The binder covers a compact patch where two helical stretches and a short loop of the target come together, offering an exposed aromatic ring, a pair of methionines, several lysines and a few acidic side chains. The target is a metallo-beta-lactamase domain-containing protein from the nematode Panagrolaimus davidi, and the binder is a nanobody. All structures and binding effects described here were computed; none was measured.

Target sequence: MLLLFQSNSTFLTPNVKIIKTPGHTSEDISVIVSNTDKYGTIAISGDIFISDKDIDFPMMWKKFSHDIHEQEHSRRELICAANFIVPGHGKVFKVSSEIKNGVNCGNNENGRNHGFSRGRFN

Starting nanobody: QVQLQESGGGLVQAGGSLRLSCAASERTISNYIMGWFRQAPGREREFLAQISSRRGTTYYAESVKDRTTISRDNAKNTVYLEMNNLNADDTGIYFCAAHDKNSYDVSLKSYYWGQGTQVTVSS

Residues are numbered sequentially along each chain, not by an antibody scheme. In the starting model, the target's Phe57 sat at the center of the patch, touched by the binder's Ile33 (CDR1) and by Gln50, Ser52, Thr57 and Tyr59 (CDR2). Thr57 also hydrogen-bonded to the target's Asp56, and the binder's Arg55 formed salt bridges with Asp56 and Glu98. CDR3 covered the other side: Lys101 lay against Pro58, Tyr104 reached Ile68, His69 and Glu72, and Val106 sat among Met59, Lys62 and Lys63. The backbones of Lys101 and Ser103 hydrogen-bonded to Lys62.

The first mutant combined Thr57 to Ser in CDR2 with Val106 to Thr in CDR3. The pair was predicted to be tolerated, with no real change in binding, and the starting design remained the best design so far. Ser57 kept the hydrogen bond to Asp56, and Thr106 still touched Met59, Lys62 and Lys63. Both replacements are close in size to the originals, which probably explains the neutral result.

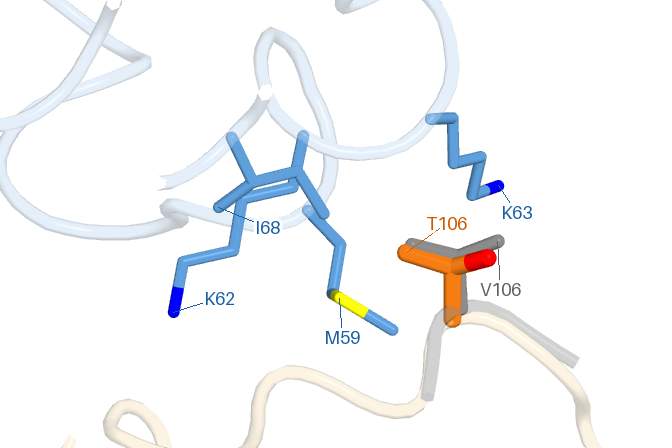
Close-up of Val106 to Thr, with the old side chain in gray, the new one in orange and the target's Met59, Lys62, Lys63 and Ile68 in blue. Each close-up shows one of several predicted models, with close polar atoms joined by dashes; only those that persist from model to model count as bonds in the text.

The next mutant carried Tyr59 to Thr in CDR2 and Asp105 to Glu in CDR3. Computed binding went down, and the mutant was dropped. Tyr59 had rested on Phe57 and Met60; Thr59 kept only Phe57. Asp105 had made just a faint contact with Met59, which Glu105 lost. The smaller side chain at 59 likely left Met60 uncovered, though the two mutations were not separated.

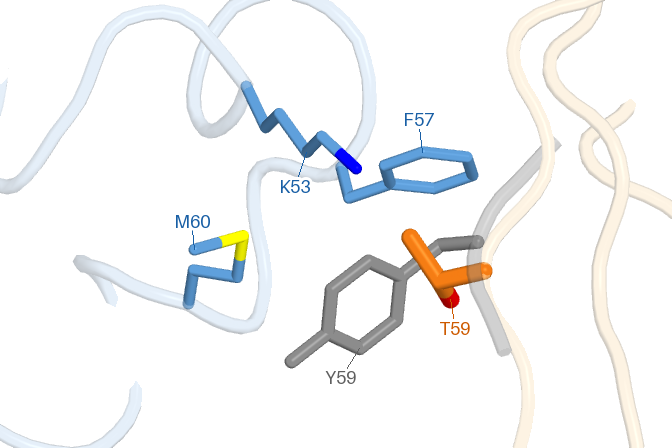
Close-up of Tyr59 to Thr, with the target's Lys53, Phe57 and Met60.

Four mutations came together next: Ile51 to Thr and Thr58 to Val in CDR2, and Ser103 to Phe and Tyr104 to Phe in CDR3. Predicted binding was weaker, so the starting design still stood. The two CDR2 positions had only grazed the target, and that did not change. In CDR3, the backbone hydrogen bond from residue 103 to Lys62 disappeared, and Phe104 kept Ile68 but lost His69 and Glu72, including the hydrogen bond to Glu72. Phenylalanine has no hydroxyl to make that bond, a plausible part of the loss. Ile33 gained a contact with Met59, evidently not enough to compensate.

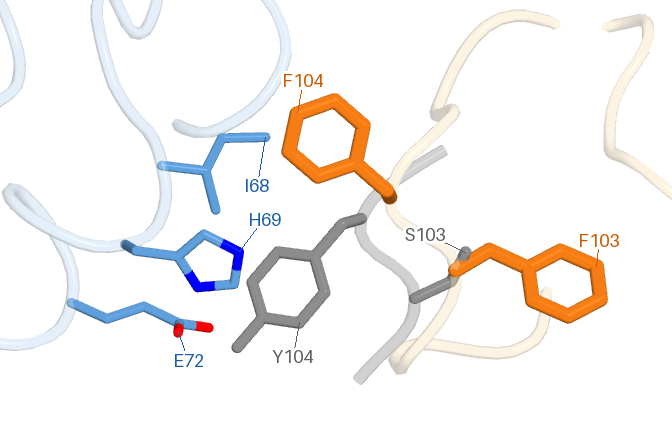
Close-up of Tyr104 to Phe and Ser103 to Phe, with the target's Ile68, His69 and Glu72.

Gln50 to Tyr in CDR2 was then paired with His99 to Tyr in CDR3. This mutant was predicted to be advantageous and became the best design so far, so both tyrosines were carried forward. Gln50 had touched only Phe57, whereas Tyr50 reached Met59 as well. His99 had merely brushed Met59; Tyr99 lay firmly against it, and Ile33 joined them there. Large aromatic side chains probably suit this greasy methionine, but the pair must share the credit.

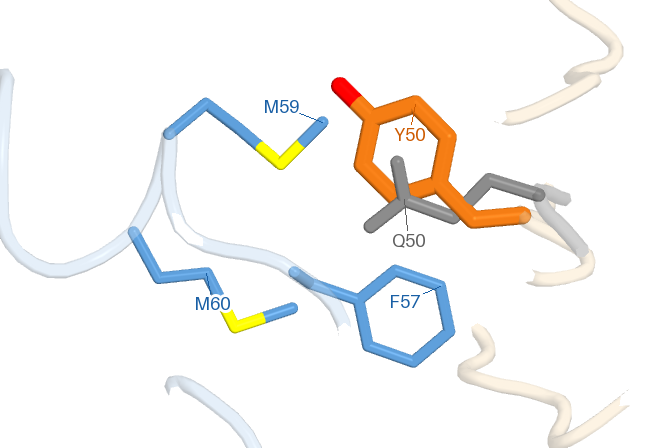
Close-up of Gln50 to Tyr, with the target's Phe57, Met59 and Met60.

On that background came Tyr50 to Asp, together with Tyr111 to Ser in CDR3. The pair was predicted to be severely damaging, and the double-tyrosine design was kept. Tyr50 had covered Phe57 and Met59, while Tyr111 had only skimmed Met59. The model could no longer place this mutant on the target reliably, so its new contacts cannot be read. A likely factor is the negative charge put in front of two nonpolar side chains.

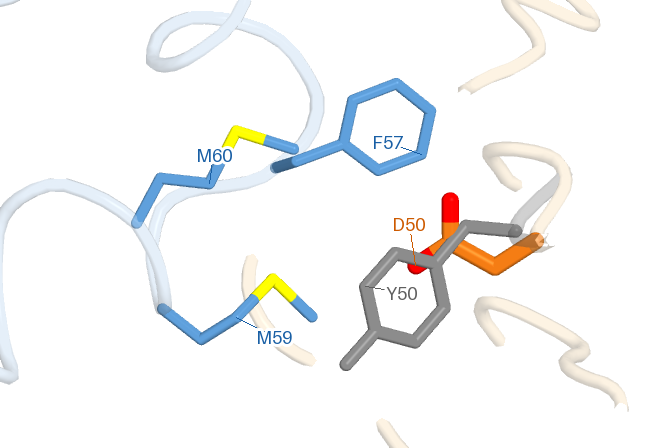
Close-up of Tyr50 to Asp, the variant laid onto the earlier design's pose, with the target's Phe57, Met59 and Met60.

Another mutant joined Arg54 to Asn in CDR2 with Ser103 to Pro in CDR3. It was expected to reduce affinity and was not carried forward. Arg54 had no more than a faint contact with Glu98, which Asn54 lost. More was missing around Pro103: the backbone hydrogen bonds of residues 101 and 103 to Lys62, the Lys101 contact with Pro58 and the Tyr104 hydrogen bond to Glu72. Proline's rigid backbone may have disturbed the loop.

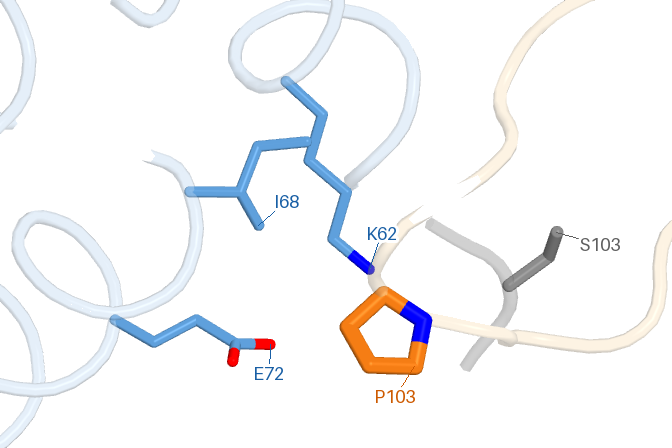
Close-up of Ser103 to Pro, with the target's Lys62, Ile68 and Glu72.

Ile33 to Leu in CDR1 was tested alongside Val106 to His in CDR3. Computed binding went down again, leaving the best design so far unchanged. Leu33 still covered Phe57 and Met59, as Ile33 had. His106 kept Lys62 and Lys63 but let go of Met59, perhaps because it is more polar than valine.

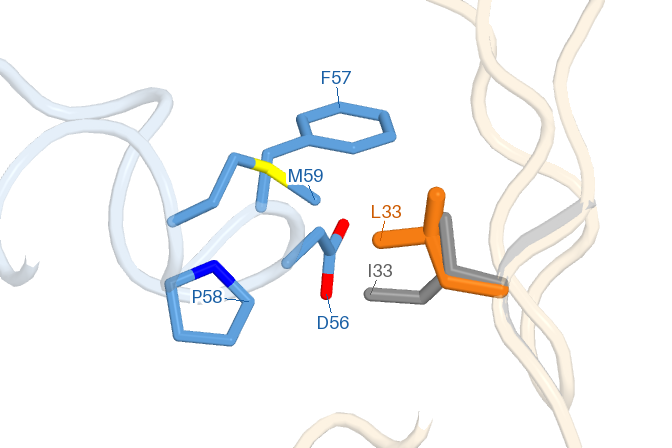
Close-up of Ile33 to Leu, the old binder laid onto the new pose, with the target's Asp56, Phe57, Pro58 and Met59.

A CDR3 pair followed, Ser103 to Gly and Val106 to Tyr. Predicted binding was far weaker, and the mutant was discarded. Gly103 retained its backbone hydrogen bond to Lys62. Tyr106 exchanged Met59 for Ile68 while still touching Lys62 and Lys63. The bulk of tyrosine may fit poorly here, but the contacts alone do not account for so large a drop.

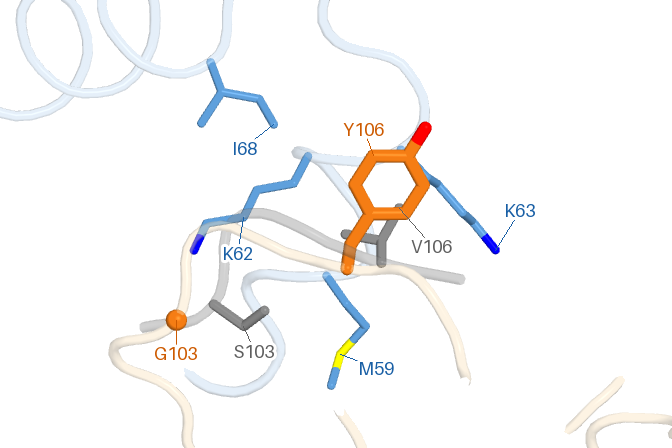
Close-up of Val106 to Tyr and Ser103 to Gly, with the target's Met59, Lys62, Lys63 and Ile68.

Next, Ile51 to Phe in CDR2 accompanied Val106 to Asp in CDR3. The combination was predicted to be damaging, and the best design so far held its place. Phe51 grazed Phe57 just as Ile51 had, and Ile33 picked up Pro58. Asp106 stayed beside Lys62 and Lys63 but lost Met59. An acid near two lysines looks attractive on charge, yet any such benefit apparently did not make up for the lost nonpolar contact.

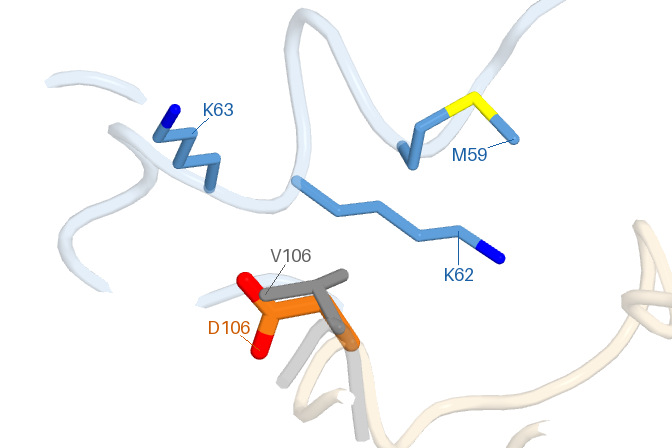
Close-up of Val106 to Asp, with the target's Met59, Lys62 and Lys63.

Val106 to Thr returned on the newer background, this time with Ser52 to Ala in CDR2. Predicted binding stayed about level, so nothing was carried forward. Ala52 still lay against Asp56 and Phe57, and Thr106 kept all three of valine's contacts. The serine hydroxyl had made no modelled hydrogen bond, which fits its loss being tolerated.

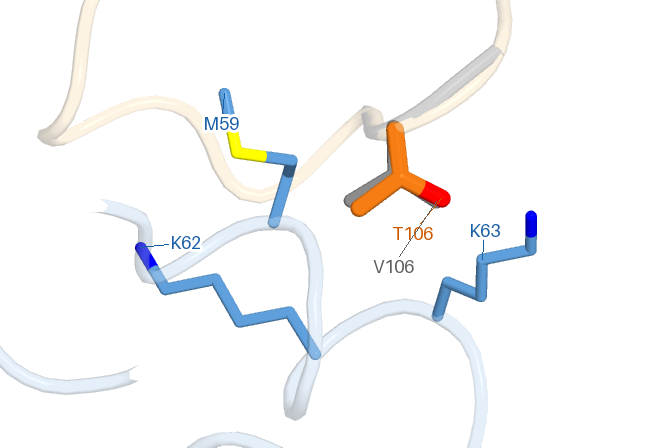
Close-up of Val106 to Thr, with the target's Met59, Lys62 and Lys63.

Four positions then changed at once: Ile33 to Tyr in CDR1, Ile51 to Tyr and Tyr59 to Asp in CDR2, and Tyr111 to Val in CDR3. Computed binding fell sharply, and the mutant was rejected. Before the change, Ile33 had covered Phe57 and Met59, and Tyr59 had touched Lys53, Phe57 and Met60; no reliable placement remained afterwards. Added bulk at 33 and a charge at 59 are both plausible causes, but they cannot be separated.

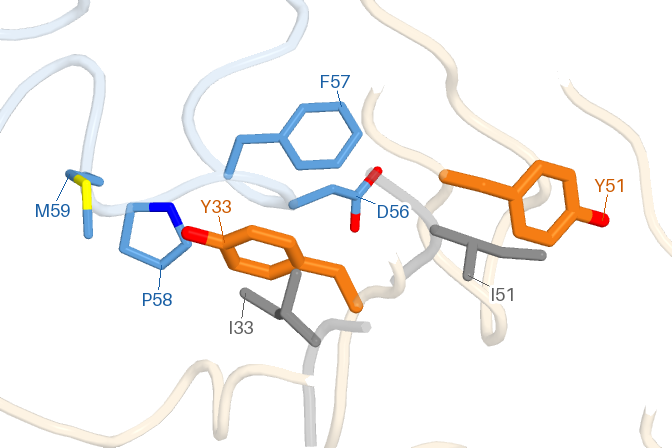
Close-up of Ile33 to Tyr and Ile51 to Tyr, with the target's Asp56, Phe57, Pro58 and Met59.

Ile33 to Pro was combined with Ile51 to Val. This mutant, too, was expected to reduce affinity greatly, and the best design so far survived. Again the model gave no trustworthy placement. Ile51 had only grazed Phe57, and valine resembles isoleucine, so suspicion falls on the rigid proline at 33, without proof.

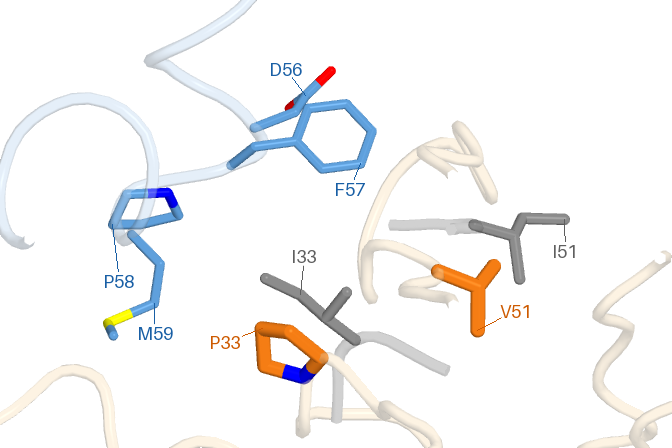
Close-up of Ile33 to Pro and Ile51 to Val, with the target's Asp56, Phe57, Pro58 and Met59.

Tyr59 to Phe was joined by Tyr99 to Glu. The pair was predicted to be highly damaging and went no further. Tyr99 had rested on Met59, and the placement was lost once it became glutamate. Phenylalanine differs from tyrosine only by a hydroxyl, so the charge at 99 is the likelier culprit.

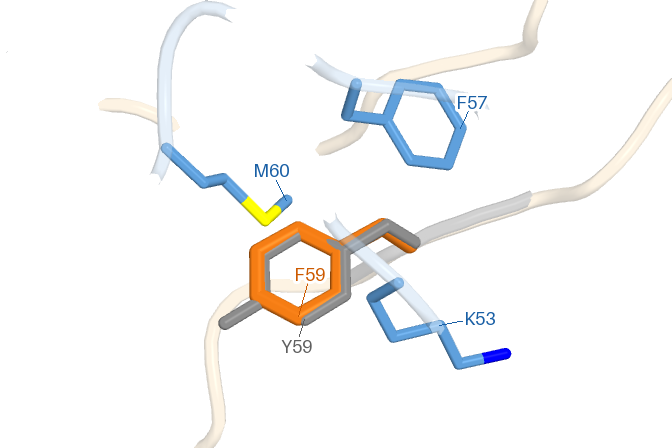
Close-up of Tyr59 to Phe, the variant laid onto the earlier design's pose, with the target's Lys53, Phe57 and Met60.

Another four-part mutant held Ile33 to Val, Ser52 to Asn, Tyr59 to Leu and Lys101 to Ile. Predicted binding was stronger, and all four mutations were carried forward in a new best design so far. Val33 kept Phe57 and Met59. Asn52 added a side-chain hydrogen bond to the backbone of Asp56. Leu59 gave up Lys53 but held Phe57 and Met60, and Ile101 preserved both the Pro58 contact and the backbone hydrogen bond to Lys62. Tyr99 also gained a hydrogen bond to Lys62. The new polar contacts may have helped, though no single mutation can claim the gain.

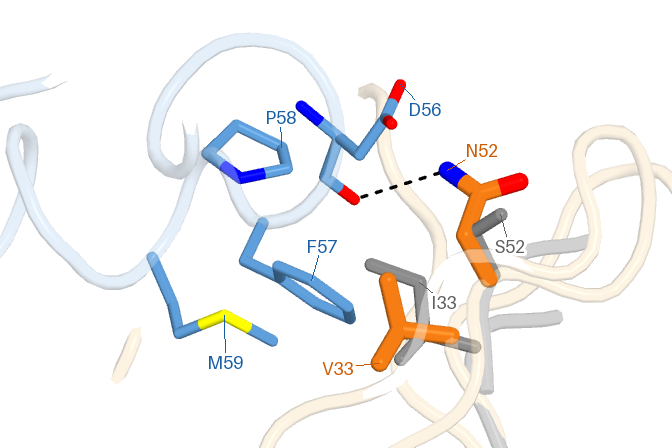
Close-up of Ile33 to Val and Ser52 to Asn, with the target's Asp56, Phe57, Pro58 and Met59.

Tyr50 to Gln, reversing an earlier change, was paired with Arg54 to Lys. Computed binding neither rose nor fell appreciably, and the best design so far stayed as it was. Gln50 kept Phe57 but lost Met59, while residue 54 had no steady contact before or after. Other nonpolar contacts with Met59, from Val33, Tyr99 and Val106, may have cushioned the loss.

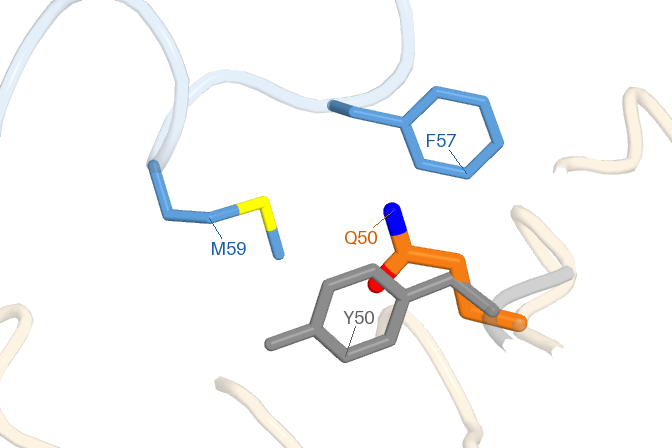
Close-up of Tyr50 to Gln, with the target's Phe57 and Met59.

Tyr104 to Phe appeared once more, now with Val106 to Ile. Predicted binding was weaker, and the mutant was set aside. Ile106 held Met59, Lys62 and Lys63 exactly as valine had. Phe104 still touched Ile68 and Glu72 but lost His69 and the hydrogen bond to Glu72, so the missing hydroxyl is the likelier reason.

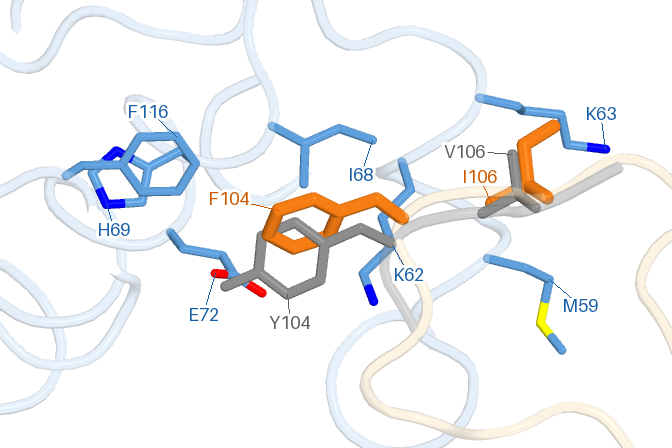
Close-up of Tyr104 to Phe and Val106 to Ile, with the target's Met59, Lys62, Lys63, Ile68, His69, Glu72 and Phe116.

The overall best was therefore the mutant that added Val33, Asn52, Leu59 and Ile101 to the earlier Tyr50 and Tyr99. It was predicted to bind better than the starting design, with moderate confidence in its modelled interface.

Final nanobody: QVQLQESGGGLVQAGGSLRLSCAASERTISNYVMGWFRQAPGREREFLAYINSRRGTTLYAESVKDRTTISRDNAKNTVYLEMNNLNADDTGIYFCAAYDINSYDVSLKSYYWGQGTQVTVSS

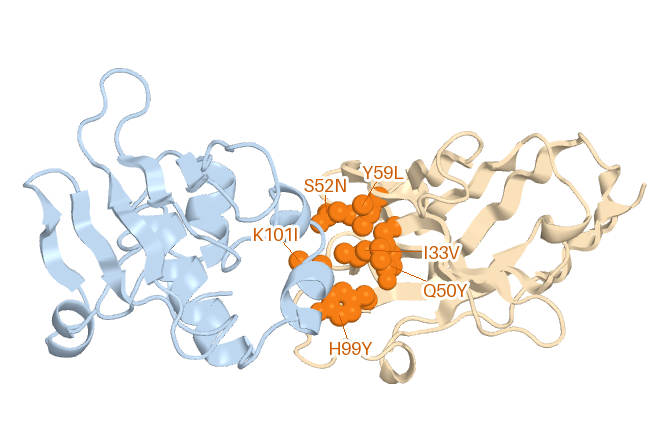
The whole final complex, with the target in pale blue, the binder in pale orange and the side chains that differ from the start shown as orange spheres.

Taken together, the predictions favor a binder that covers the target's Phe57 and Met59 with nonpolar and aromatic side chains and frames them with a few hydrogen bonds. At binder position 33, they favor a compact branched residue such as valine or isoleucine; tyrosine and proline appeared only in mutants that fared very badly. Position 50 accepted tyrosine or glutamine, but aspartate came with a collapse. Position 59 seems to want enough nonpolar bulk to reach Met60, as leucine and tyrosine did, while threonine and aspartate accompanied losses. Tyrosine at 99 suits Met59 and Lys62, and glutamate there is best avoided. Near Asp56, serine or threonine at 57 kept the hydrogen bond, and asparagine at 52 is promising, though alanine there was tolerated.

Along CDR3, isoleucine at 101 was compatible with the best result. Tyrosine at 104 is worth keeping for its reach to His69 and its hydrogen bond to Glu72, since both mutants with phenylalanine there were weaker. At 103, serine remains the safest choice: phenylalanine, proline and glycine all appeared in weaker mutants, though always with other mutations. Position 106 favors a small side chain that holds Met59, with valine or threonine the safest; histidine, aspartate and tyrosine all lost that contact in weaker mutants. Above all, the predictions advise against placing acidic side chains over the Phe57 and Met59 surface, even with lysines close by.